# A minibinder interface with very short patch repair endonuclease

## The starting interface

The starting design is a 63-residue helical minibinder, modelled against very short patch repair endonuclease from Gammaproteobacteria. All structures and binding effects here are computed predictions, not experimental measurements.

Target sequence: MADNHNSETRSRNMRAIKSSDTSIEKKVEKIIQGLGVSYRKQVADLPGKPDFVIDEYKAILFVHGCFWHGHKCYMFNPPATRREFWLKKIKYNINRDNAVINTLLDLDWKILIIWGCSLNGKYKLSDRDLSERIEEWLCEDYLCVEIDYKGIHQVYF

Starting design: MSEEGKKLFEEYKGMTDEQLDELGEALFDAYFEDPNDPEVKFKSFVYQIALGDKELERKAAAQ

The predicted pose of the binder on its target:
Amino acid sequence: MADNHNSETRSRNMRAIKSSDTSIEKKVEKIIQGLGVSYRKQVADLPGKPDFVIDEYKAILFVHGCFWHGHKCYMFNPPATRREFWLKKIKYNINRDNAVINTLLDLDWKILIIWGCSLNGKYKLSDRDLSERIEEWLCEDYLCVEIDYKGIHQVYF
Amino acid sequence: MSEEGKKLFEEYKGMTDEQLDELGEALFDAYFEDPNDPEVKFKSFVYQIALGDKELERKAAAQ
């Protein structure tokens, strides 16, 4: 058995936790439900395949992990090995995300990016705080905002 | 985080740097292939949180 077989076995055996455990997205979904708005999820027909769409407000929500989408915070920590390899991969993702966001803004969508550091980790926001920040975005005329562990911020391009 | 998420978090936290690199590449590639796959999304989030937590521990130990 070659080392490639061990790598493939490890990848296949990345703990077969059933997909029913989508707790990160379910946390956001429960908050949206609590606000009393109708929404669609896992929307494949829009650029970037948004996690949630609230058509009443023409609003799109992305739920992003801080490392993979390049959020500049304490949770952006590439693996200790091959750091230049990882920074290149992340730069590609940042560029792709920016292109998607610009396309959606050109189509008059308002956008919220919810960063993983607000959902989990040492400084995560409470469910109540997250709910208030999402409602703030929905009710205000902000085109593109993000929520991270520090709260809600406007994003400028 | 769910109970399964907490168990997975501890598993990832216990990995070596080389194991995390290999796991990360596999998760990244799977996520890029299908970013709406619920299993890949879940594992990817837990992975990223675990990396962030390991870095916080390294910084605390260096003080």
């Amino acid at each position: 058995m070659a080392d490639n077989h061990n790598s493939e076995t490890r990848s296949r055996n990345m703990r077969a936790i059933k997909s029913s455990d989508t707790s990160i997205e379910k946390k956001v979904e429960k908050i949206i439900q609590g606000l009393g708005v109708s929404y669609r999820k896992q929307v494949a027909d829009l650029p970037g395949k948004p996690d949630f769409v609230i058509d009443e407000y023409k609003a799109i929500l992305f739920v992003h992990g801080c490392f993979w989408h390049g959020h500049k915070c304490y949770m952006f920590n590439p693996p200790a090995t091959r750091r230049e390899f990882w920074l290149k991969k992340i730069k590609y993702n940042i560029n792709r995300d920016n292109a998607v966001i610009n396309t959606l803004l050109d189509l008059d969508w308002k956008i919220l990016i919810i960063w993983g550091c607000s959902l989990n980790g040492k400084y995560k926001l409470s469910d109540r705080d997250l709910s208030e920040r999402i409602e703030e975005w929905l009710c205000e005329d902000y085109l593109c905002v993000e929520i991270d562990y520090k709260g809600i911020h406007q994003v400028y391009f | 985080m769910s109970e399964e998420g907490k168990k997975l978090f501890e598993e990832y936290k216990g990995m070596t740097d080389e194991q995390l690199d290999e796991l990360g590449e596999a998760l990244f590639d799977a996520y890029f292939e299908d970013p709406n796959d619920p299993e890949v999304k879940f594992k990817s989030f837990v992975y990223q949180i675990a990396l962030g937590d390991k870095e916080l521990e390294r910084k605390a130990a260096a003080q």

Binder helices 2 and 3 form the interface. Helix 2 sets D21, E25 and D29 against the positive charges of target R82 and K89, while helix 3 crosses the target loop around F67 and W68. Side chains from both helices surround target W68.

Each mutant is made from, and compared with, the working design, meaning the best sequence so far.

## Helices 2 and 3 around target F67, W68 and W86

The first mutant combines F42H and L51Y in helix 3. Binder F42 grazes target I17 and S23, and L51 rests on target F67 and P79. The predicted outcome is a large loss of binding, and no reliable pose emerges. Tyrosine may be too bulky for the leucine's site, but its effect cannot be separated from that of the histidine.

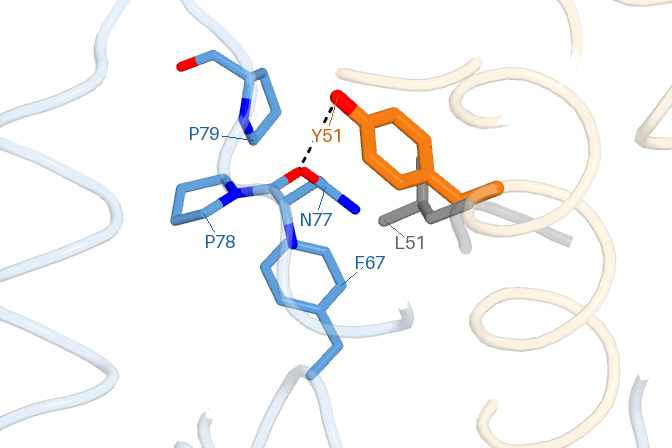
Binder L51Y beside target F67, N77 and P79, with the old side chain gray, the new one orange and target residues blue. Here and below, any dashes link polar atoms that lie close in one sampled model; a bond that most other predictions lack is treated as absent in the text.

The change L27V shortens a helix 2 side chain that leans on target W68. Predicted binding declines, and the mutant's placement is uncertain. Valine has less reach than leucine and is less suited to a helix, either of which could weaken packing against the tryptophan.

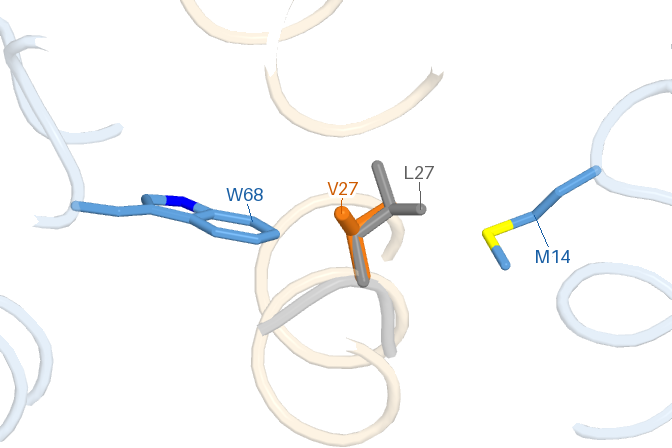
Binder L27V, overlaid on the earlier design's pose, with target M14 and W68.

E25W replaces a helix 2 glutamate that forms a salt bridge with target R82 and lies against target F85 and W86. This sequence is predicted to bind more loosely. There is no dependable pose to inspect, but tryptophan cannot supply the charge that pairs with the arginine.

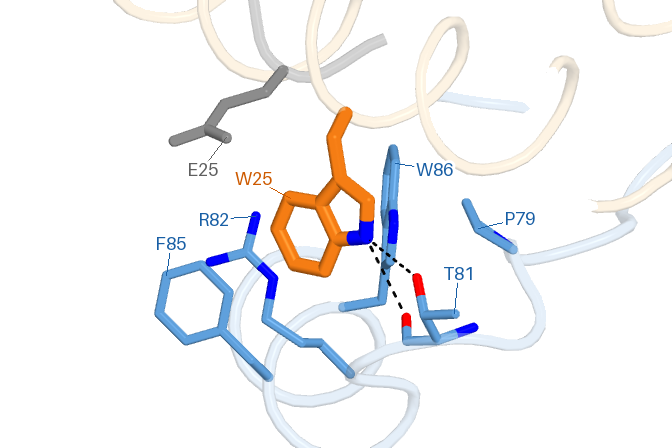
Binder E25W with target R82, F85 and W86.

In helix 3, S44W puts a large ring system where a small serine meets target W68. The computed outcome is a large loss of binding, with no well-defined complex. The serine probably occupies a space too tight for tryptophan.

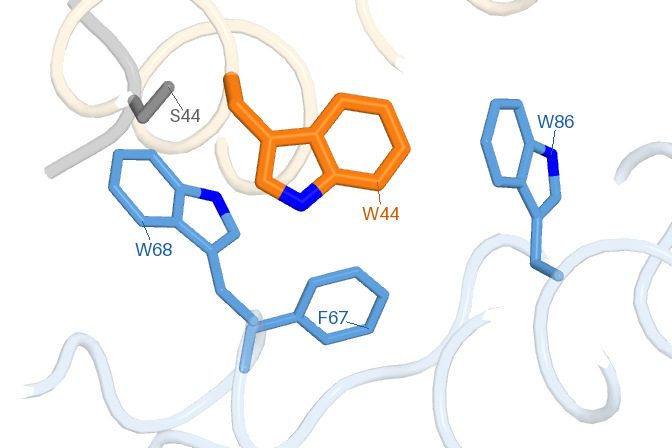
Binder S44W with target F67, W68 and W86.

Two changes are made together in helix 3: L51F, at the contact with target F67 and P79, and L56M, at the contact with target Y74. Predicted binding declines sharply, and the pose is unresolved. Both mutants with a ring at binder position 51 fare badly, which suggests crowding, although neither tests that position alone.

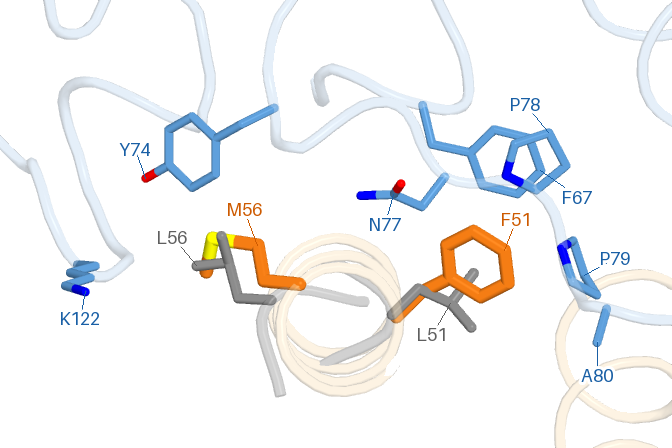
Binder L51F and L56M, overlaid on the earlier design's pose, with target F67, Y74 and P79.

E25F again replaces the binder glutamate paired with target R82. The mutant is expected to bind more loosely. Phenylalanine lies against target R82, F85 and W86 but forms no salt bridge. Binder D21 also loses its bridge to that arginine, and binder D17 leaves target A80. Taken with E25W, this suggests that aromatic packing cannot make up for the charge.

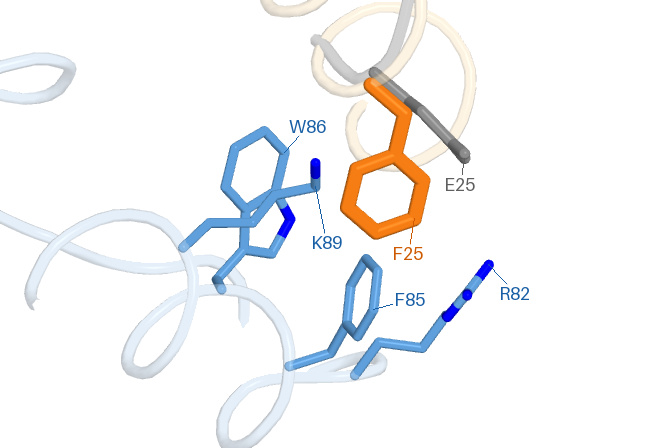
Binder E25F with target R82, F85, W86 and K89.

F28V and Y31F alter two helix 2 rings that touch target W68. Binder F28 also contacts target W86 and K89, and Y31 hydrogen-bonds to target H69. The predicted outcome is a large loss of binding, and the binder cannot be placed reliably. Reduced bulk at 28, the missing hydroxyl at 31, or both could be responsible.

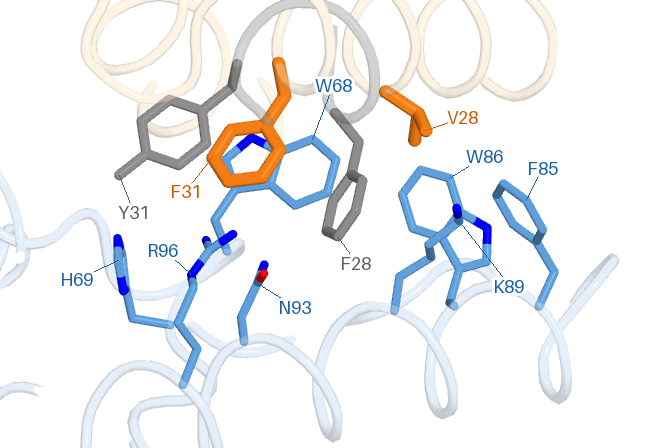
Binder F28V and Y31F with target W68, H69, W86 and K89.

The change L27F enlarges the binder leucine beside target W68. Predicted binding is essentially unchanged, so the starting sequence remains the working design. Phenylalanine keeps the tryptophan contact and reaches target I17. Elsewhere, binder D21 gains a hydrogen bond to target W86, while binder D29 loses its salt bridge to target K89. Such gains and losses may cancel, and position 27 seems to tolerate enlargement better than shortening.

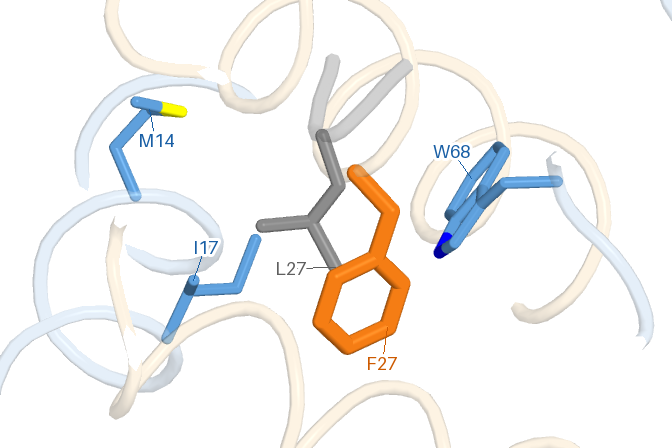
Binder L27F with target M14, I17 and W68.

Y31R replaces the binder tyrosine that contacts target W68 and H69. This sequence is predicted to bind more tightly and becomes the working design. Arginine preserves both the packing on the tryptophan and the hydrogen bond to the histidine, and the pose shifts.

New hydrogen bonds join binder D21 to target W86, binder N36 to the backbone of target K49, and the backbone of binder S44 to target W68. Losses include the salt bridge from binder D29 and the bond from binder Q48 to the backbone of target W68. The benefit may come from this overall reseating more than from any one contact.

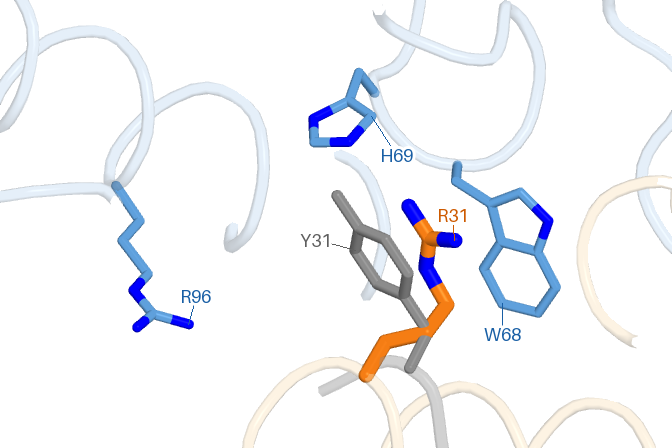
Binder Y31R with target W68, H69 and R96.

D21N removes the charge from a helix 2 residue that pairs with target R82 and hydrogen-bonds to target T81 and W86. The modelled outcome is a loss of binding. Asparagine keeps the hydrogen bonds but not the salt bridge, the pose moves, and binder E55 parts from target N77 and R83. Since the two side chains are similar in shape, charge is the likely cause.

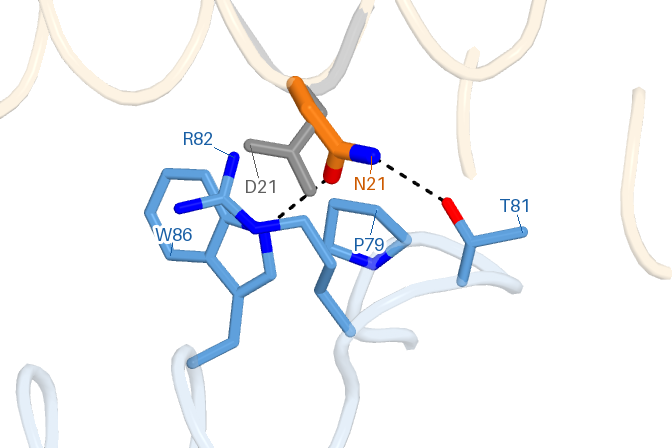
Binder D21N, with the old binder overlaid on the new pose, beside target T81, R82 and W86.

The change F28Y adds a hydroxyl to the binder ring that now lies against target W68, W86, K89 and N93. Predicted binding stays about level, and the change is not kept. Tyrosine retains the packing and hydrogen-bonds to target N93 and the backbone of target K89. The binder loop meanwhile loses contacts with target K49, which may offset these bonds, as may the cost of stripping water from the hydroxyl.

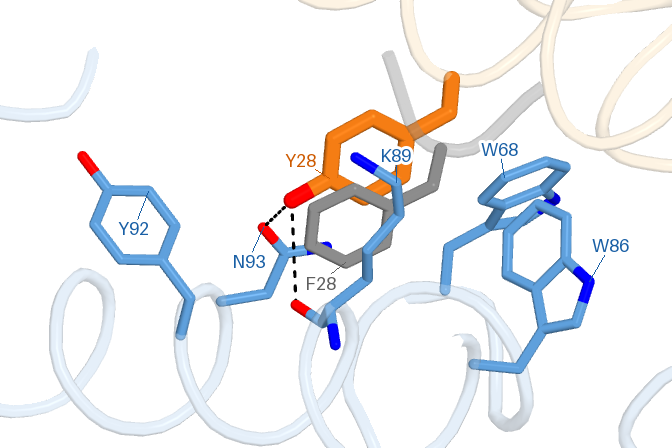
Binder F28Y with target W68, W86, K89 and N93.

## The connecting loop and polar positions on helix 3

N36D alters the loop between helices 2 and 3, where the asparagine touches target K49 and hydrogen-bonds to its backbone. The mutant is predicted to bind more loosely. The pose shifts, aspartate only brushes the lysine, and salt bridges from binder K41 to target D51 and from binder E55 to target R83 disappear. Losing the amide's hydrogen-bond donor may matter more than placing a negative charge near a lysine.

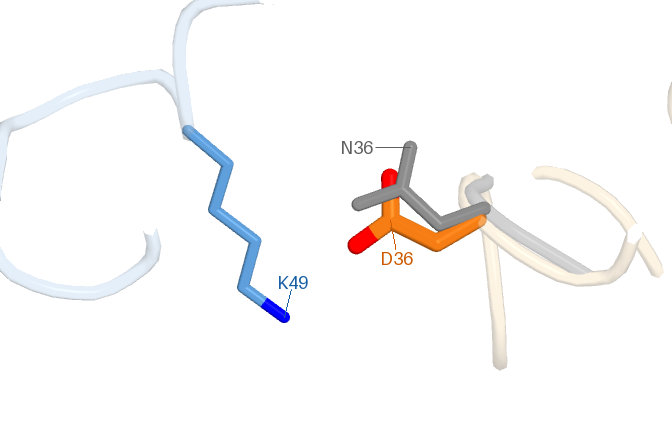
Binder N36D, with the old binder overlaid on the new pose, beside target K49.

R58Q neutralizes a helix 3 arginine that sits close to the like-charged target R83. The predicted outcome is a large loss of binding, with no trustworthy pose. Removing a repulsion would ordinarily help, so the contacts do not explain this result.

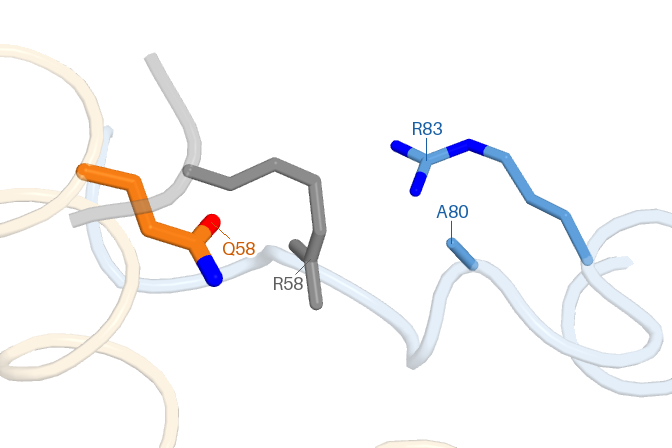
Binder R58Q with target A80 and R83.

The change Q48E adds a charge to helix 3, at a glutamine that rests on target W68 in the working design. Predicted binding improves, and Q48E is carried forward with Y31R. Glutamate fits against target G65, C66 and F67 and hydrogen-bonds to the backbone of the latter two, although binder N36 loses its bond to target K49. A carboxylate is a strong acceptor for backbone NH groups, which probably anchors the helix to this loop.

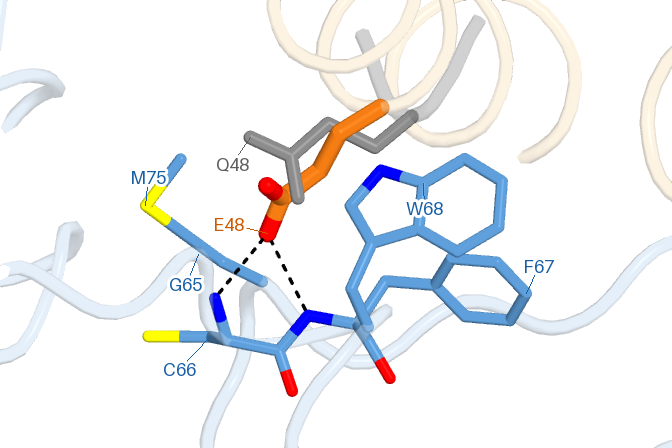
Binder Q48E with target G65, C66, F67 and W68.

## Helix 1 and the target's N-terminal region

L8R replaces a helix 1 leucine in marginal contact with target M14. This sequence is expected to bind about as tightly as the working design and is not adopted. Arginine finds no stable partner, while binder K6 and F9 gain contacts with target M14 and binder E4 leaves target I17. Position 8 probably contributes little directly.

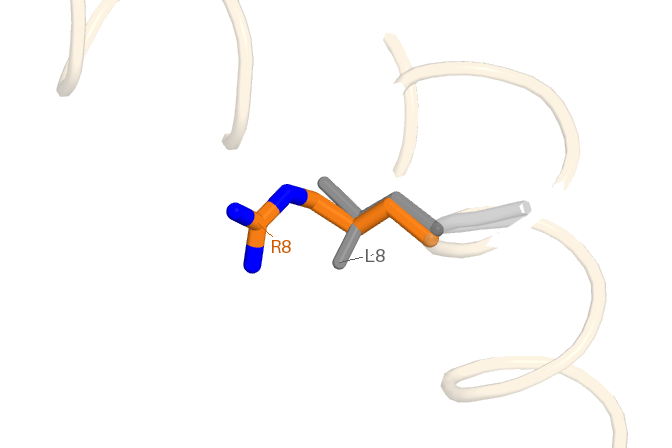
Binder L8R, with the old binder overlaid on the new pose and no target residue near enough to draw.

E4D shortens a helix 1 glutamate that touches target I17 and lies near the negative charge of target D21. The computed outcome is no real change in binding, and the glutamate stays. Aspartate only skims target K18, while binder K41 gains packing on target E25. Lost contact and relieved repulsion may balance at this edge.

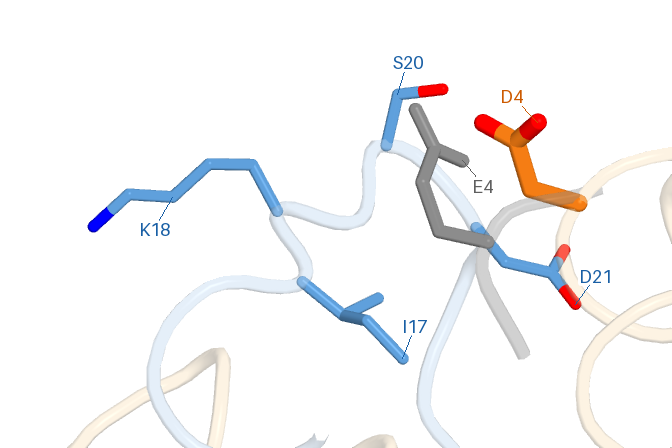
Binder E4D with target I17, K18 and D21.

## Helices 2 and 3 at target W86 and the Y74 loop

Two changes are made to the binder: F28M in helix 2 and G52H in helix 3. The phenylalanine contacts target W68, W86, K89 and N93, whereas the glycine scarcely reaches target N77. Predicted binding improves, and both changes enter the working design.

Methionine keeps only the tryptophan contacts. Histidine lies against target Y74 and M75 and hydrogen-bonds to target N77 and the backbone of target Y74. Filling the space beside the glycine is a plausible source of the gain, but neither change is tested alone.

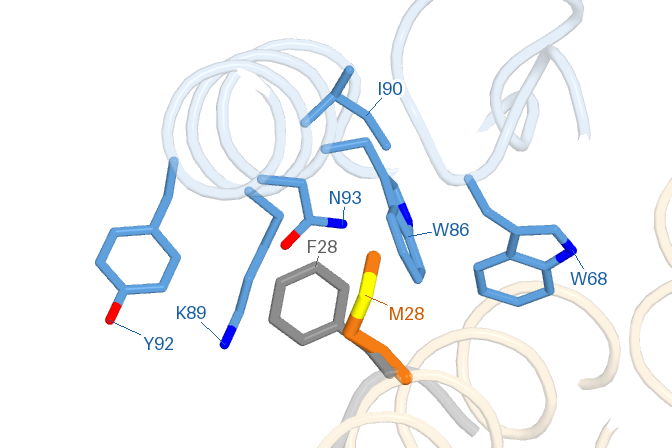
Binder F28M with target W68, W86, K89 and N93.

## The resulting interface

The best design overall carries F28M, Y31R, Q48E and G52H, and is predicted to bind far better than the starting design, with a confidently modelled interface.

Final design: MSEEGKKLFEEYKGMTDEQLDELGEALMDARFEDPNDPEVKFKSFVYEIALHDKELERKAAAQ

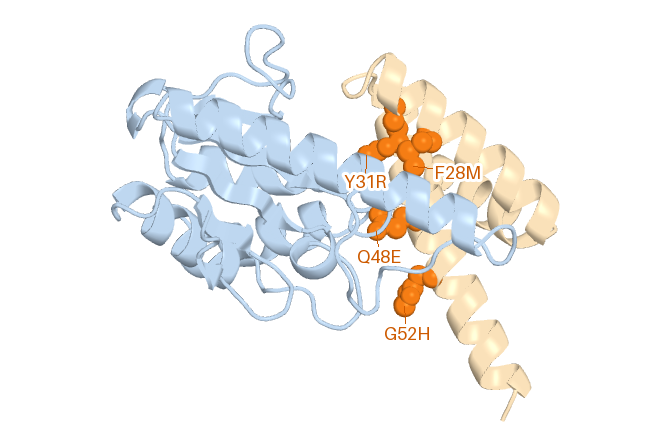
The whole final complex, with the target pale blue, the binder pale orange and side chains that differ from the start as orange spheres.

The predictions favor a binder that surrounds target W68 using positions 27, 28, 31, 44 and 47. Position 27 accepts leucine or phenylalanine, and 28 accepts an aromatic ring or, alongside H52, methionine. Arginine suits position 31, where it both packs and hydrogen-bonds to target H69, while serine at 44 and tyrosine at 47 complete the enclosure.

Around this core, the predictions favor acidic residues at binder positions 21 and 25 for target R82, and glutamate at 48 for the backbone of target C66 and F67. The favored design also has leucine at 51 against target F67 and P79 and, together with M28, histidine at 52 against the target's Y74 loop.

On the binder, the predictions argue against removing the charge at 21 or 25, valine at 27, aspartate at 36, tryptophan at 44 and, for unexplained reasons, glutamine at 58. Aromatic residues at 51 and the combination of V28 with F31 also look unfavorable, though that evidence comes only from paired changes.